User: The target is an HTH LytTR-type domain-containing protein from Bacillota.

Target sequence: MKYYKEVFKKRIAVKVKRQHRYLEINDIMYVESDKHVLNIHLKDSRVIQTTEKLSELEKTINSKRFIRCYQSYLVNMDYIKDAKTDFILSNDIRIPIRVRGRKEIIERYHKYYSAERMNDHL

Starting nanobody, numbered sequentially along the chain: QVQLVESGGGLVRPGGSLRLSCAASGSISSFSNMGWYRQAPGKQRELVARIFSSGFTVYADSVKGRFTISRDNAKNAVYLQMNSLKPEDTAVYYCNAIGAPPSDPDYWGQGTQVTVSS

Predicted structure:
């Protein structure tokens, strides 16, 4: 028997080449900051580039399903399949977890999958 | 597509033990998160225990110290050792696997009955 999680849908505007592009936050797998560019990695392997700051994008997303596990990474926990010293995503990409505060970050992930996510099924 | 098959349920006296098994089949990239839930008649389904591929475990307060969840990654199987069983543990026990990414569903077994009675 299988069950699909019902999640809140939220679309955000992201500035791309002087235009706004609207993204569903559930499609965002992770965001990587590389100097002055953010790479927004989508579930279908597309990458949307923007010059916004990662901290501002995090505030715009405003979702507890997203975790800032490293200064240059924001990860949607719905795409994390495992956690070691890094997060392993569903596509096997590995995202580092900062050393300082690592235990708390991994605990946030465990709590999400044990309590917060599963309560949406019940 | 994944199928979960529970086994090991049955009738046992209070204070007894049972070991539940959950075998997963098929391709599941999100097998990293498995757990046991239970549902008694007229009650909502509740978490009993969960285990992550890292070995991290979570237990409901009502079963801590009596139940132990474990997994065998090579066999894609999860176990629930239930000791010191009480009548209030009587329920249908369901195995569960959590999907990641969101496009992958969560999976539930059909359940196995555990009855604790004199």
């Amino acid at each position: 028997m299988k069950y699909y999680k019902e999640v809140f849908k939220k679309r955000i505007a992201v500035k791309v080449k002087r235009q706004h592009r609207y993204l569903e936050i559930n499609d965002i797998m992770y965001v990587e900051s590389d100097k002055h560019v953010l790479n927004i990695h989508l579930k279908d392997s597309r990458v949307i580039q923007t010059t916004e700051k990662l901290s501002e994008l995090e505030k715009t997303i405003n979702s507890k399903r997203f975790i800032r596990c490293y200064q240059s990474y924001l990860v949607n926990m719905d795409y994390i399949k495992d956690a070691k010293t890094d997060f392993i995503l569903s596509n096997d990409i590995r995202i580092p977890i900062r050393v300082r505060g690592r235990k708390e970050i991994i605990e946030r992930y465990h709590k999400y999958y044990s309590a917060e996510r599963m309560n949406d099924h019940l | 597509q994944v199928q979960l098959v529970e086994s090991g349920g049955g009738l046992v006296r209070p204070g007894g033990s049972l070991r539940l098994s959950c075998a997963a089949s098929g391709s599941i990239s999100s097998f990293s998160n498995m757990g046991w839930y239970r549902q008694a008649p007229g009650k909502q389904r509740e978490l009993v225990a969960r285990i992550f591929s890292s070995g991290f475990t979570v237990y409901a307060d009502s079963v801590k110290g009596r139940f132990t969840i474990s997994r065998d990654n090579a066999k894609n199987a999860v176990y629930l050792q239930m000791n010191s069983l009480k009548p209030e543990d009587t329920a249908v026990y369901y195995c569960n696997a959590i999907g990641a990414p969101p496009s992958d569903p969560d999976y539930w077994g059909q359940g196995t009955q555990v009855t604790v009675s004199s």

Model: All structures and outcomes here come from computational prediction, so real binding may differ.

User: What do R50Q in the nanobody's CDR2 and G99A in CDR3 do together?

Model: Predicted affinity falls sharply. Arg50 originally rests against target Ser114, and Gly99's backbone hydrogen-bonds to target Arg117. The variant has no reliable modelled placement, and neither mutation can be blamed individually.

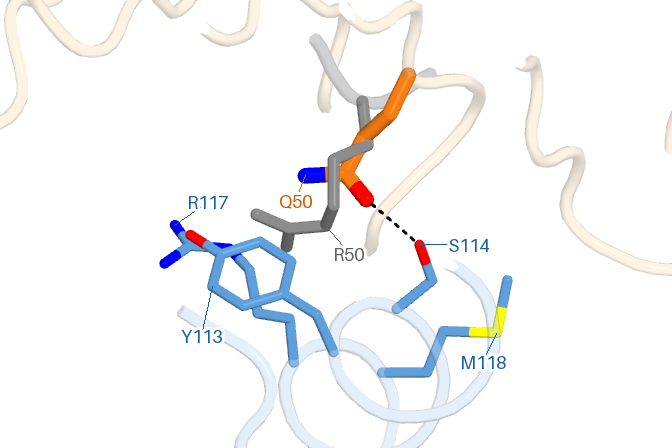
R50Q beside target Tyr113, Ser114, Arg117 and Met118, with the old side chain gray, the new one orange and target residues blue. Here and below, any dashes link polar atoms that lie close in one sampled model; the text follows the consensus of the predictions, so the two can differ.

User: What about P102Y in CDR3?

Model: Predicted binding is much weaker. Pro102 sits against target Asp78 and Tyr79, whereas the tyrosine variant cannot be placed with confidence. A bulky ring may fit poorly here, or the loop may miss proline's rigidity.

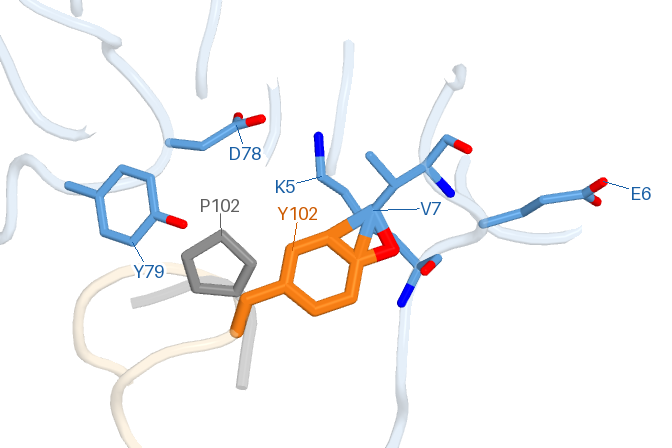
P102Y with target Asp78 and Tyr79.

User: And F52W in CDR2?

Model: Predicted affinity rises, making this the running best. Phe52 lies against target Tyr109, His110 and Tyr113. Trp52 keeps Tyr109 and His110, reaches target Asp82 and hydrogen-bonds to Tyr109. The indole probably helps by combining a broader surface with an NH donor.

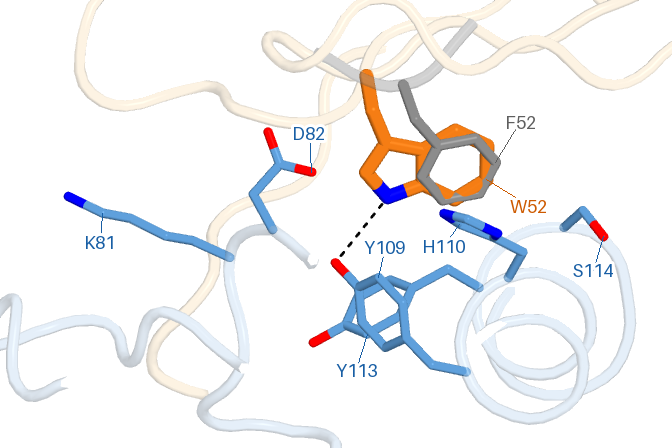
F52W among target Asp82, Tyr109, His110 and Tyr113.

User: With Trp52 in place, how do P105F and Y107F in CDR3 fare?

Model: There is a large decrease in predicted affinity. Phe105 still touches target Lys2 and Tyr4, and Phe107 still touches Lys2. Nearby, the binder's Pro101 replaces Ala100 against target Lys81, and its Pro102 leaves target Asp78. The loop may be distorted, though either mutation could be responsible.

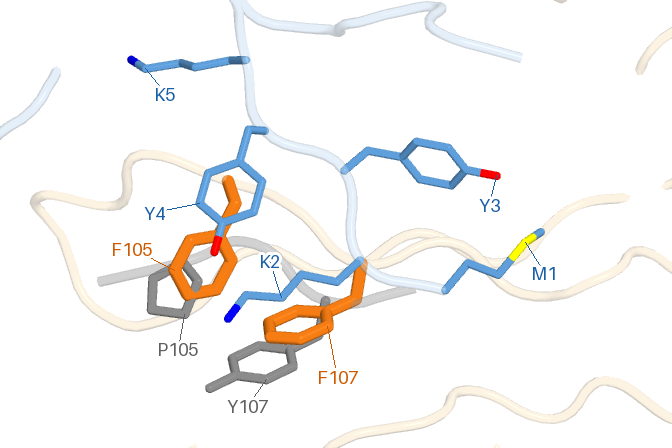
P105F and Y107F near target Lys2 and Tyr4.

User: What does R50L do by itself?

Model: It makes predicted binding far weaker. Leucine only grazes target Ser114, where arginine rested. The binder's Pro101 and Trp108 also lose target Ser90 and Met118, respectively, suggesting that the long, charged side chain helps seat the wider interface.

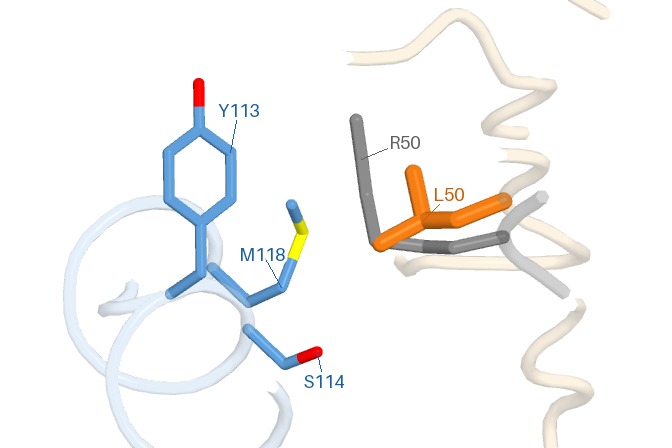
R50L near target Tyr113, Ser114 and Met118.

User: How about P102G?

Model: Predicted affinity drops steeply. Glycine removes the ring that met target Asp78 and Tyr79, and no dependable binding arrangement emerges. Extra loop flexibility may be costly in this sequence.

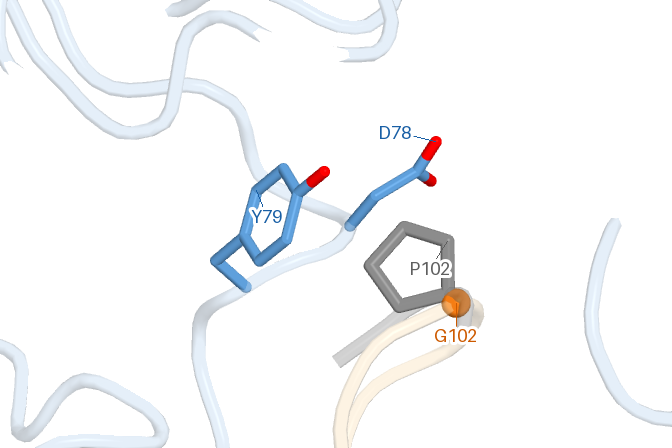
P102G with target Asp78 and Tyr79.

User: What happens with N33Q in CDR1 and N96T at the base of CDR3?

Model: The pair greatly weakens predicted binding. The longer Gln33 firms up a marginal contact with target Tyr113, while Thr96 loses asparagine's faint touch on target Met118. The nanobody repositions, with its Ile98 leaving Tyr113 and its Arg50 leaving target Ser114. The local gain seems insufficient to offset that disturbance.

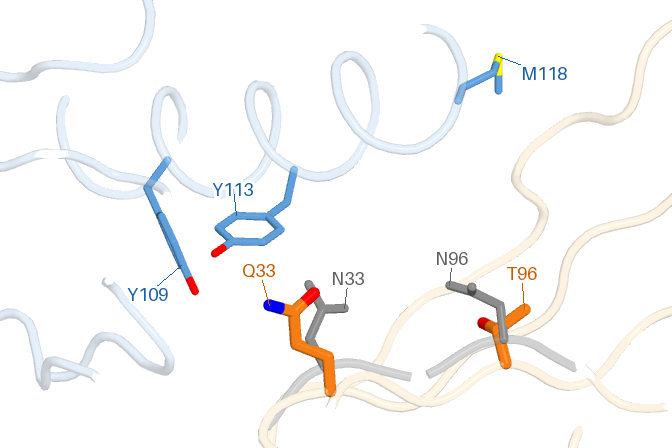
N33Q and N96T near target Tyr113 and Met118.

User: And N33D with D106F in CDR3?

Model: Predicted affinity decreases. Asp33 hydrogen-bonds to target Tyr113, which asparagine only brushed. Phe106 leans on target His121 but gives up aspartate's salt bridge to target Arg117 and backbone hydrogen bond with target Tyr3. As the binder shifts, its Asp104 takes over the salt bridge, perhaps softening the loss, while its Trp52 loses the hydrogen bond to target Tyr109.

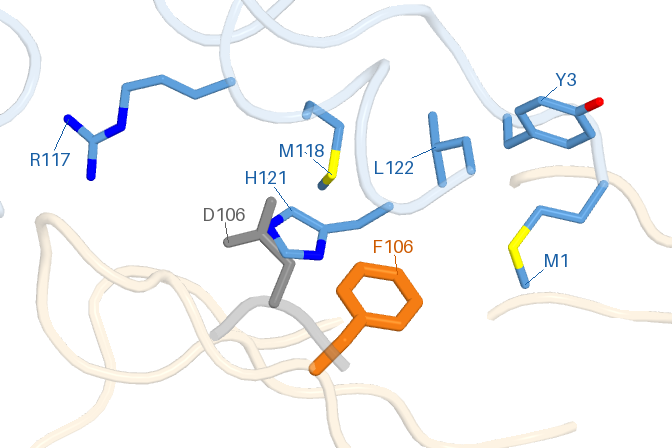
D106F with target Tyr3, Arg117 and His121.

User: What comes of S54R in CDR2 plus I98T in CDR3?

Model: Predicted binding becomes much weaker. Arg54 keeps a backbone hydrogen bond to target Asp82 but loses serine's side-chain bond. It gains a salt bridge to target Asp86, yet approaches the target's positive Lys84 and Arg94. Thr98 keeps target Tyr113 and hydrogen-bonds to target Arg117, but lacks isoleucine's contact with target Met118. Charge repulsion and lost hydrophobic contact are both plausible causes.

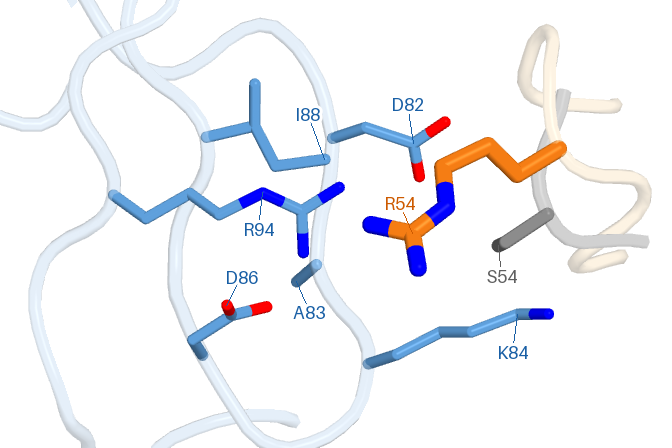
S54R among target Asp82, Lys84, Asp86 and Arg94.

User: How does D104P in CDR3 turn out?

Model: Predicted affinity falls a long way. Asp104 only skims target Tyr4, and proline only skims target Arg117. However, the binder's Ala100 and Pro102 lose target Lys81 and Asp78, respectively, so proline's constrained backbone may reshape the loop.

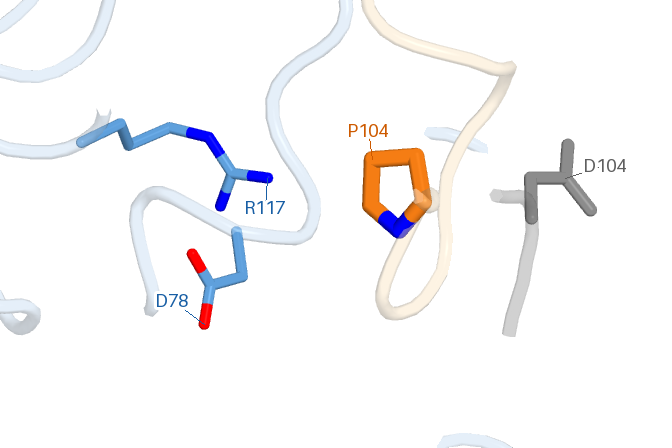
D104P near target Asp78 and Arg117.

User: What about S53N in CDR2?

Model: Predicted binding is stronger, and Asn53 joins Trp52 in the running best. Serine hydrogen-bonds to target Asp82, whereas asparagine makes little contact with it in this variant. The contacts do not explain the gain.

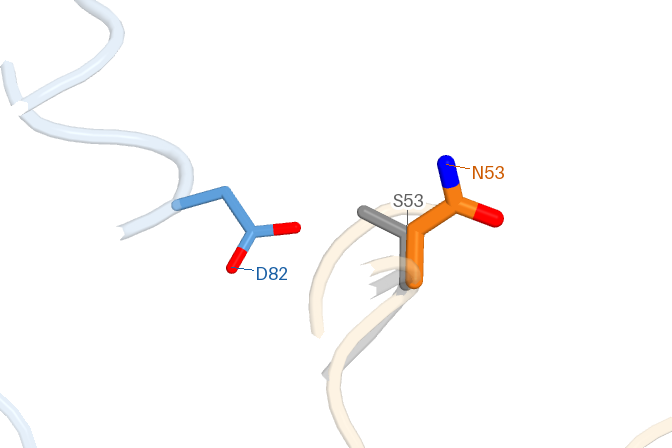
S53N beside target Asp82.

User: From there, what does W52Y do?

Model: It brings a steep fall in predicted affinity. Tyr52 touches target His110 and Tyr113 and hydrogen-bonds to His110's backbone, but loses tryptophan's contacts with target Asp82 and Tyr109. The binder's Ser32 and Ser54 also lose hydrogen bonds to target Lys81 and Asp82, respectively. The larger indole apparently suits this site better.

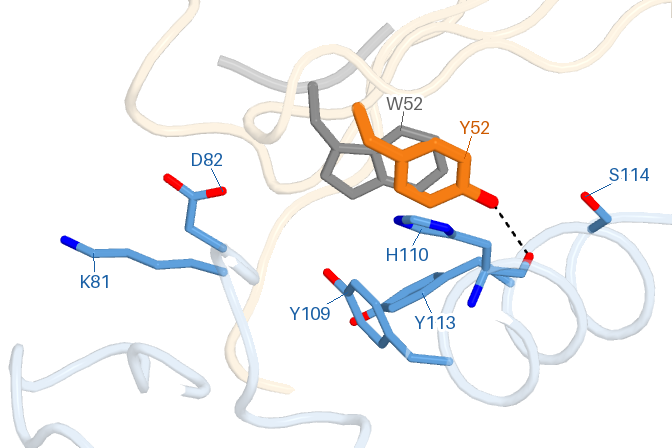
W52Y among target Asp82, Tyr109, His110 and Tyr113.

User: And R50L, now that Asn53 is present?

Model: Again, predicted binding is far weaker. Leucine hardly reaches target Ser114, and the binder's Ile98 and Trp108 both lose target Met118, although its Leu47 picks that residue up. As before, the effect spreads beyond the mutated position.

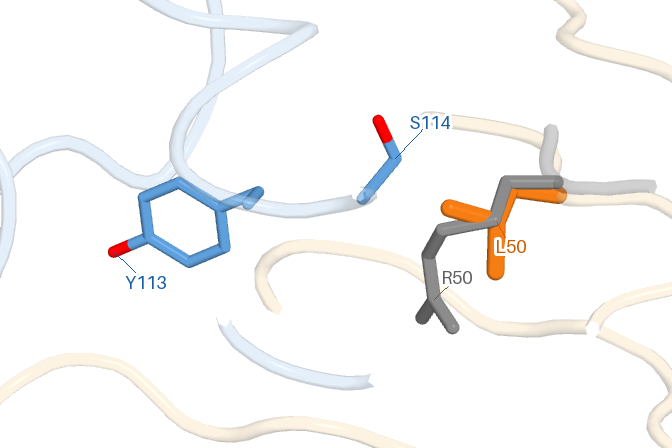
R50L near target Tyr113 and Ser114.

User: What is the effect of I98R?

Model: Predicted affinity is essentially unchanged, so Ile98 stays. Arginine trades contacts with target Tyr113, Arg117 and Met118 for a hydrogen bond to Arg117's backbone, bringing like charges close. The binder's Asn33 also gains a hydrogen bond to Tyr113. Gains and losses may simply cancel.

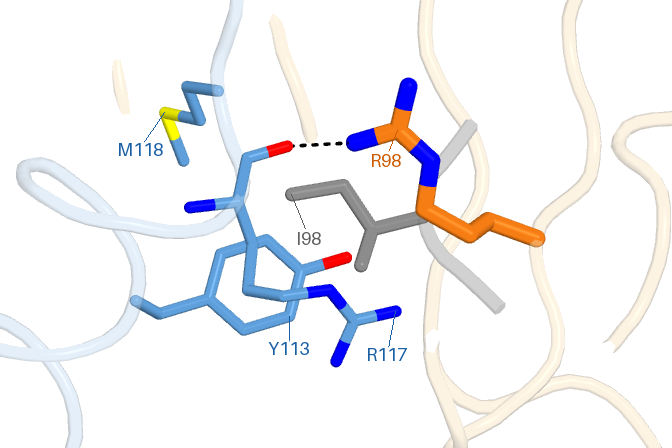
I98R with target Tyr113, Arg117 and Met118.

User: How about F56Y in CDR2 together with P102G?

Model: Predicted binding stays about level, and the running best is retained. Tyr56 touches target His110 as phenylalanine did, while Gly102 lets go of target Asp78 and Tyr79. The nanobody resettles, with its Asn33 and Arg50 engaging target Tyr113. Glycine is tolerated this time, but Tyr56, Asn53 or both could account for the difference.

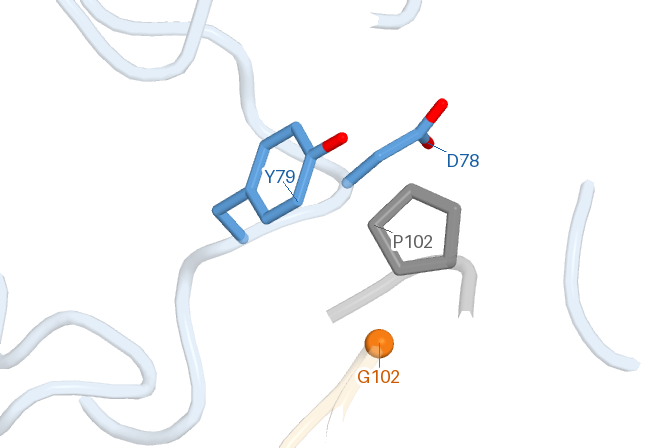
P102G beside target Asp78 and Tyr79.

User: What follows from V58L in CDR2 and A100F in CDR3?

Model: Predicted affinity increases, and both mutations enter the running best. Val58 only brushed target Ser114, whereas Leu58 rests on target His110. Ala100 touched target Lys81, and Phe100 extends that to target Tyr79, Ile80 and Tyr113. The added hydrophobic contact plausibly outweighs the lost hydrogen bond between the binder's Ser32 and Lys81, though neither mutation is assessed alone.

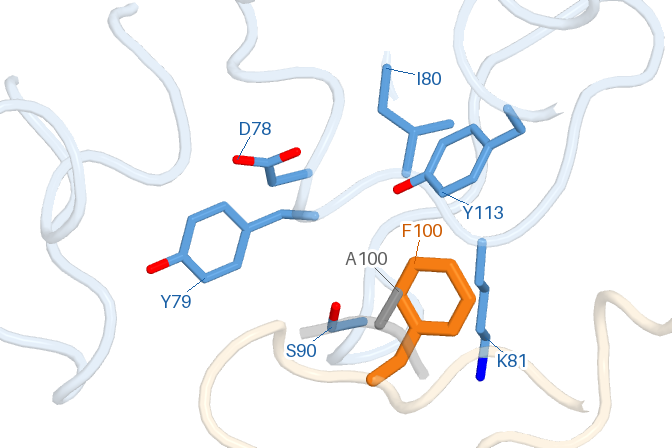
A100F among target Tyr79, Ile80, Lys81 and Tyr113.

User: And P101W with Y107D, both in CDR3?

Model: The predicted affinity decreases greatly. Trp101 keeps proline's contact with target Tyr79 and adds target Met29, Ser90 and Asn91. Asp107 turns tyrosine's contact with target Lys2 into a salt bridge. But the binder's Phe100 loses Tyr79, and its Asn53 loses a backbone hydrogen bond to target Asp82. The new contacts may come at the expense of better ones.

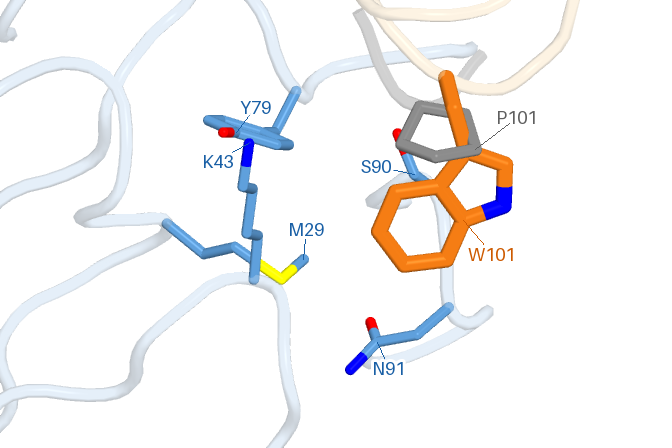
P101W with target Met29, Tyr79, Ser90 and Asn91.

User: Which design is best overall?

Model: The one carrying F52W, S53N, V58L and A100F. Its predicted binding is much stronger than the starting nanobody's, and its interface is modelled with confidence.

Final sequence: QVQLVESGGGLVRPGGSLRLSCAASGSISSFSNMGWYRQAPGKQRELVARIWNSGFTLYADSVKGRFTISRDNAKNAVYLQMNSLKPEDTAVYYCNAIGFPPSDPDYWGQGTQVTVSS

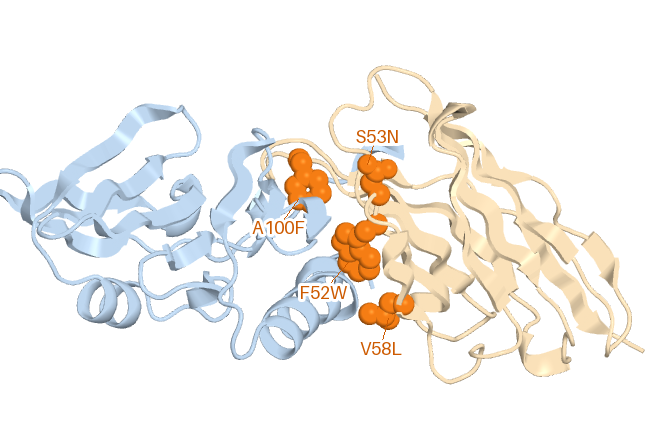
The final complex, with the target pale blue, the binder pale orange and side chains that differ from the start as orange spheres.

User: What does this target want from a binder?

Model: The predictions favor large nonpolar side chains against the target's helical surfaces, supported by polar anchors. In CDR2, that means tryptophan at 52, against target Tyr109, His110 and Tyr113, with Asn53 and Ser54 hydrogen-bonding to target Asp82. They favor Leu58 on target His110 together with Phe100 between target Tyr79 and Tyr113.

They also support keeping the binder's Arg50, which in the final design hydrogen-bonds to the backbone of target Tyr113, and its Asp106, which pairs with target Arg117 and Tyr3. The binder's Ile98 and framework Tyr37 and Trp108 cover target Met118.

The predictions disfavor leucine at binder position 50, tyrosine at 52 or 102, and proline at 104. Swapping CDR3 prolines for aromatics fares poorly in every variant containing such a change, though some carry another mutation. A new salt bridge or hydrogen bond is no guarantee of higher predicted affinity when established contacts give way.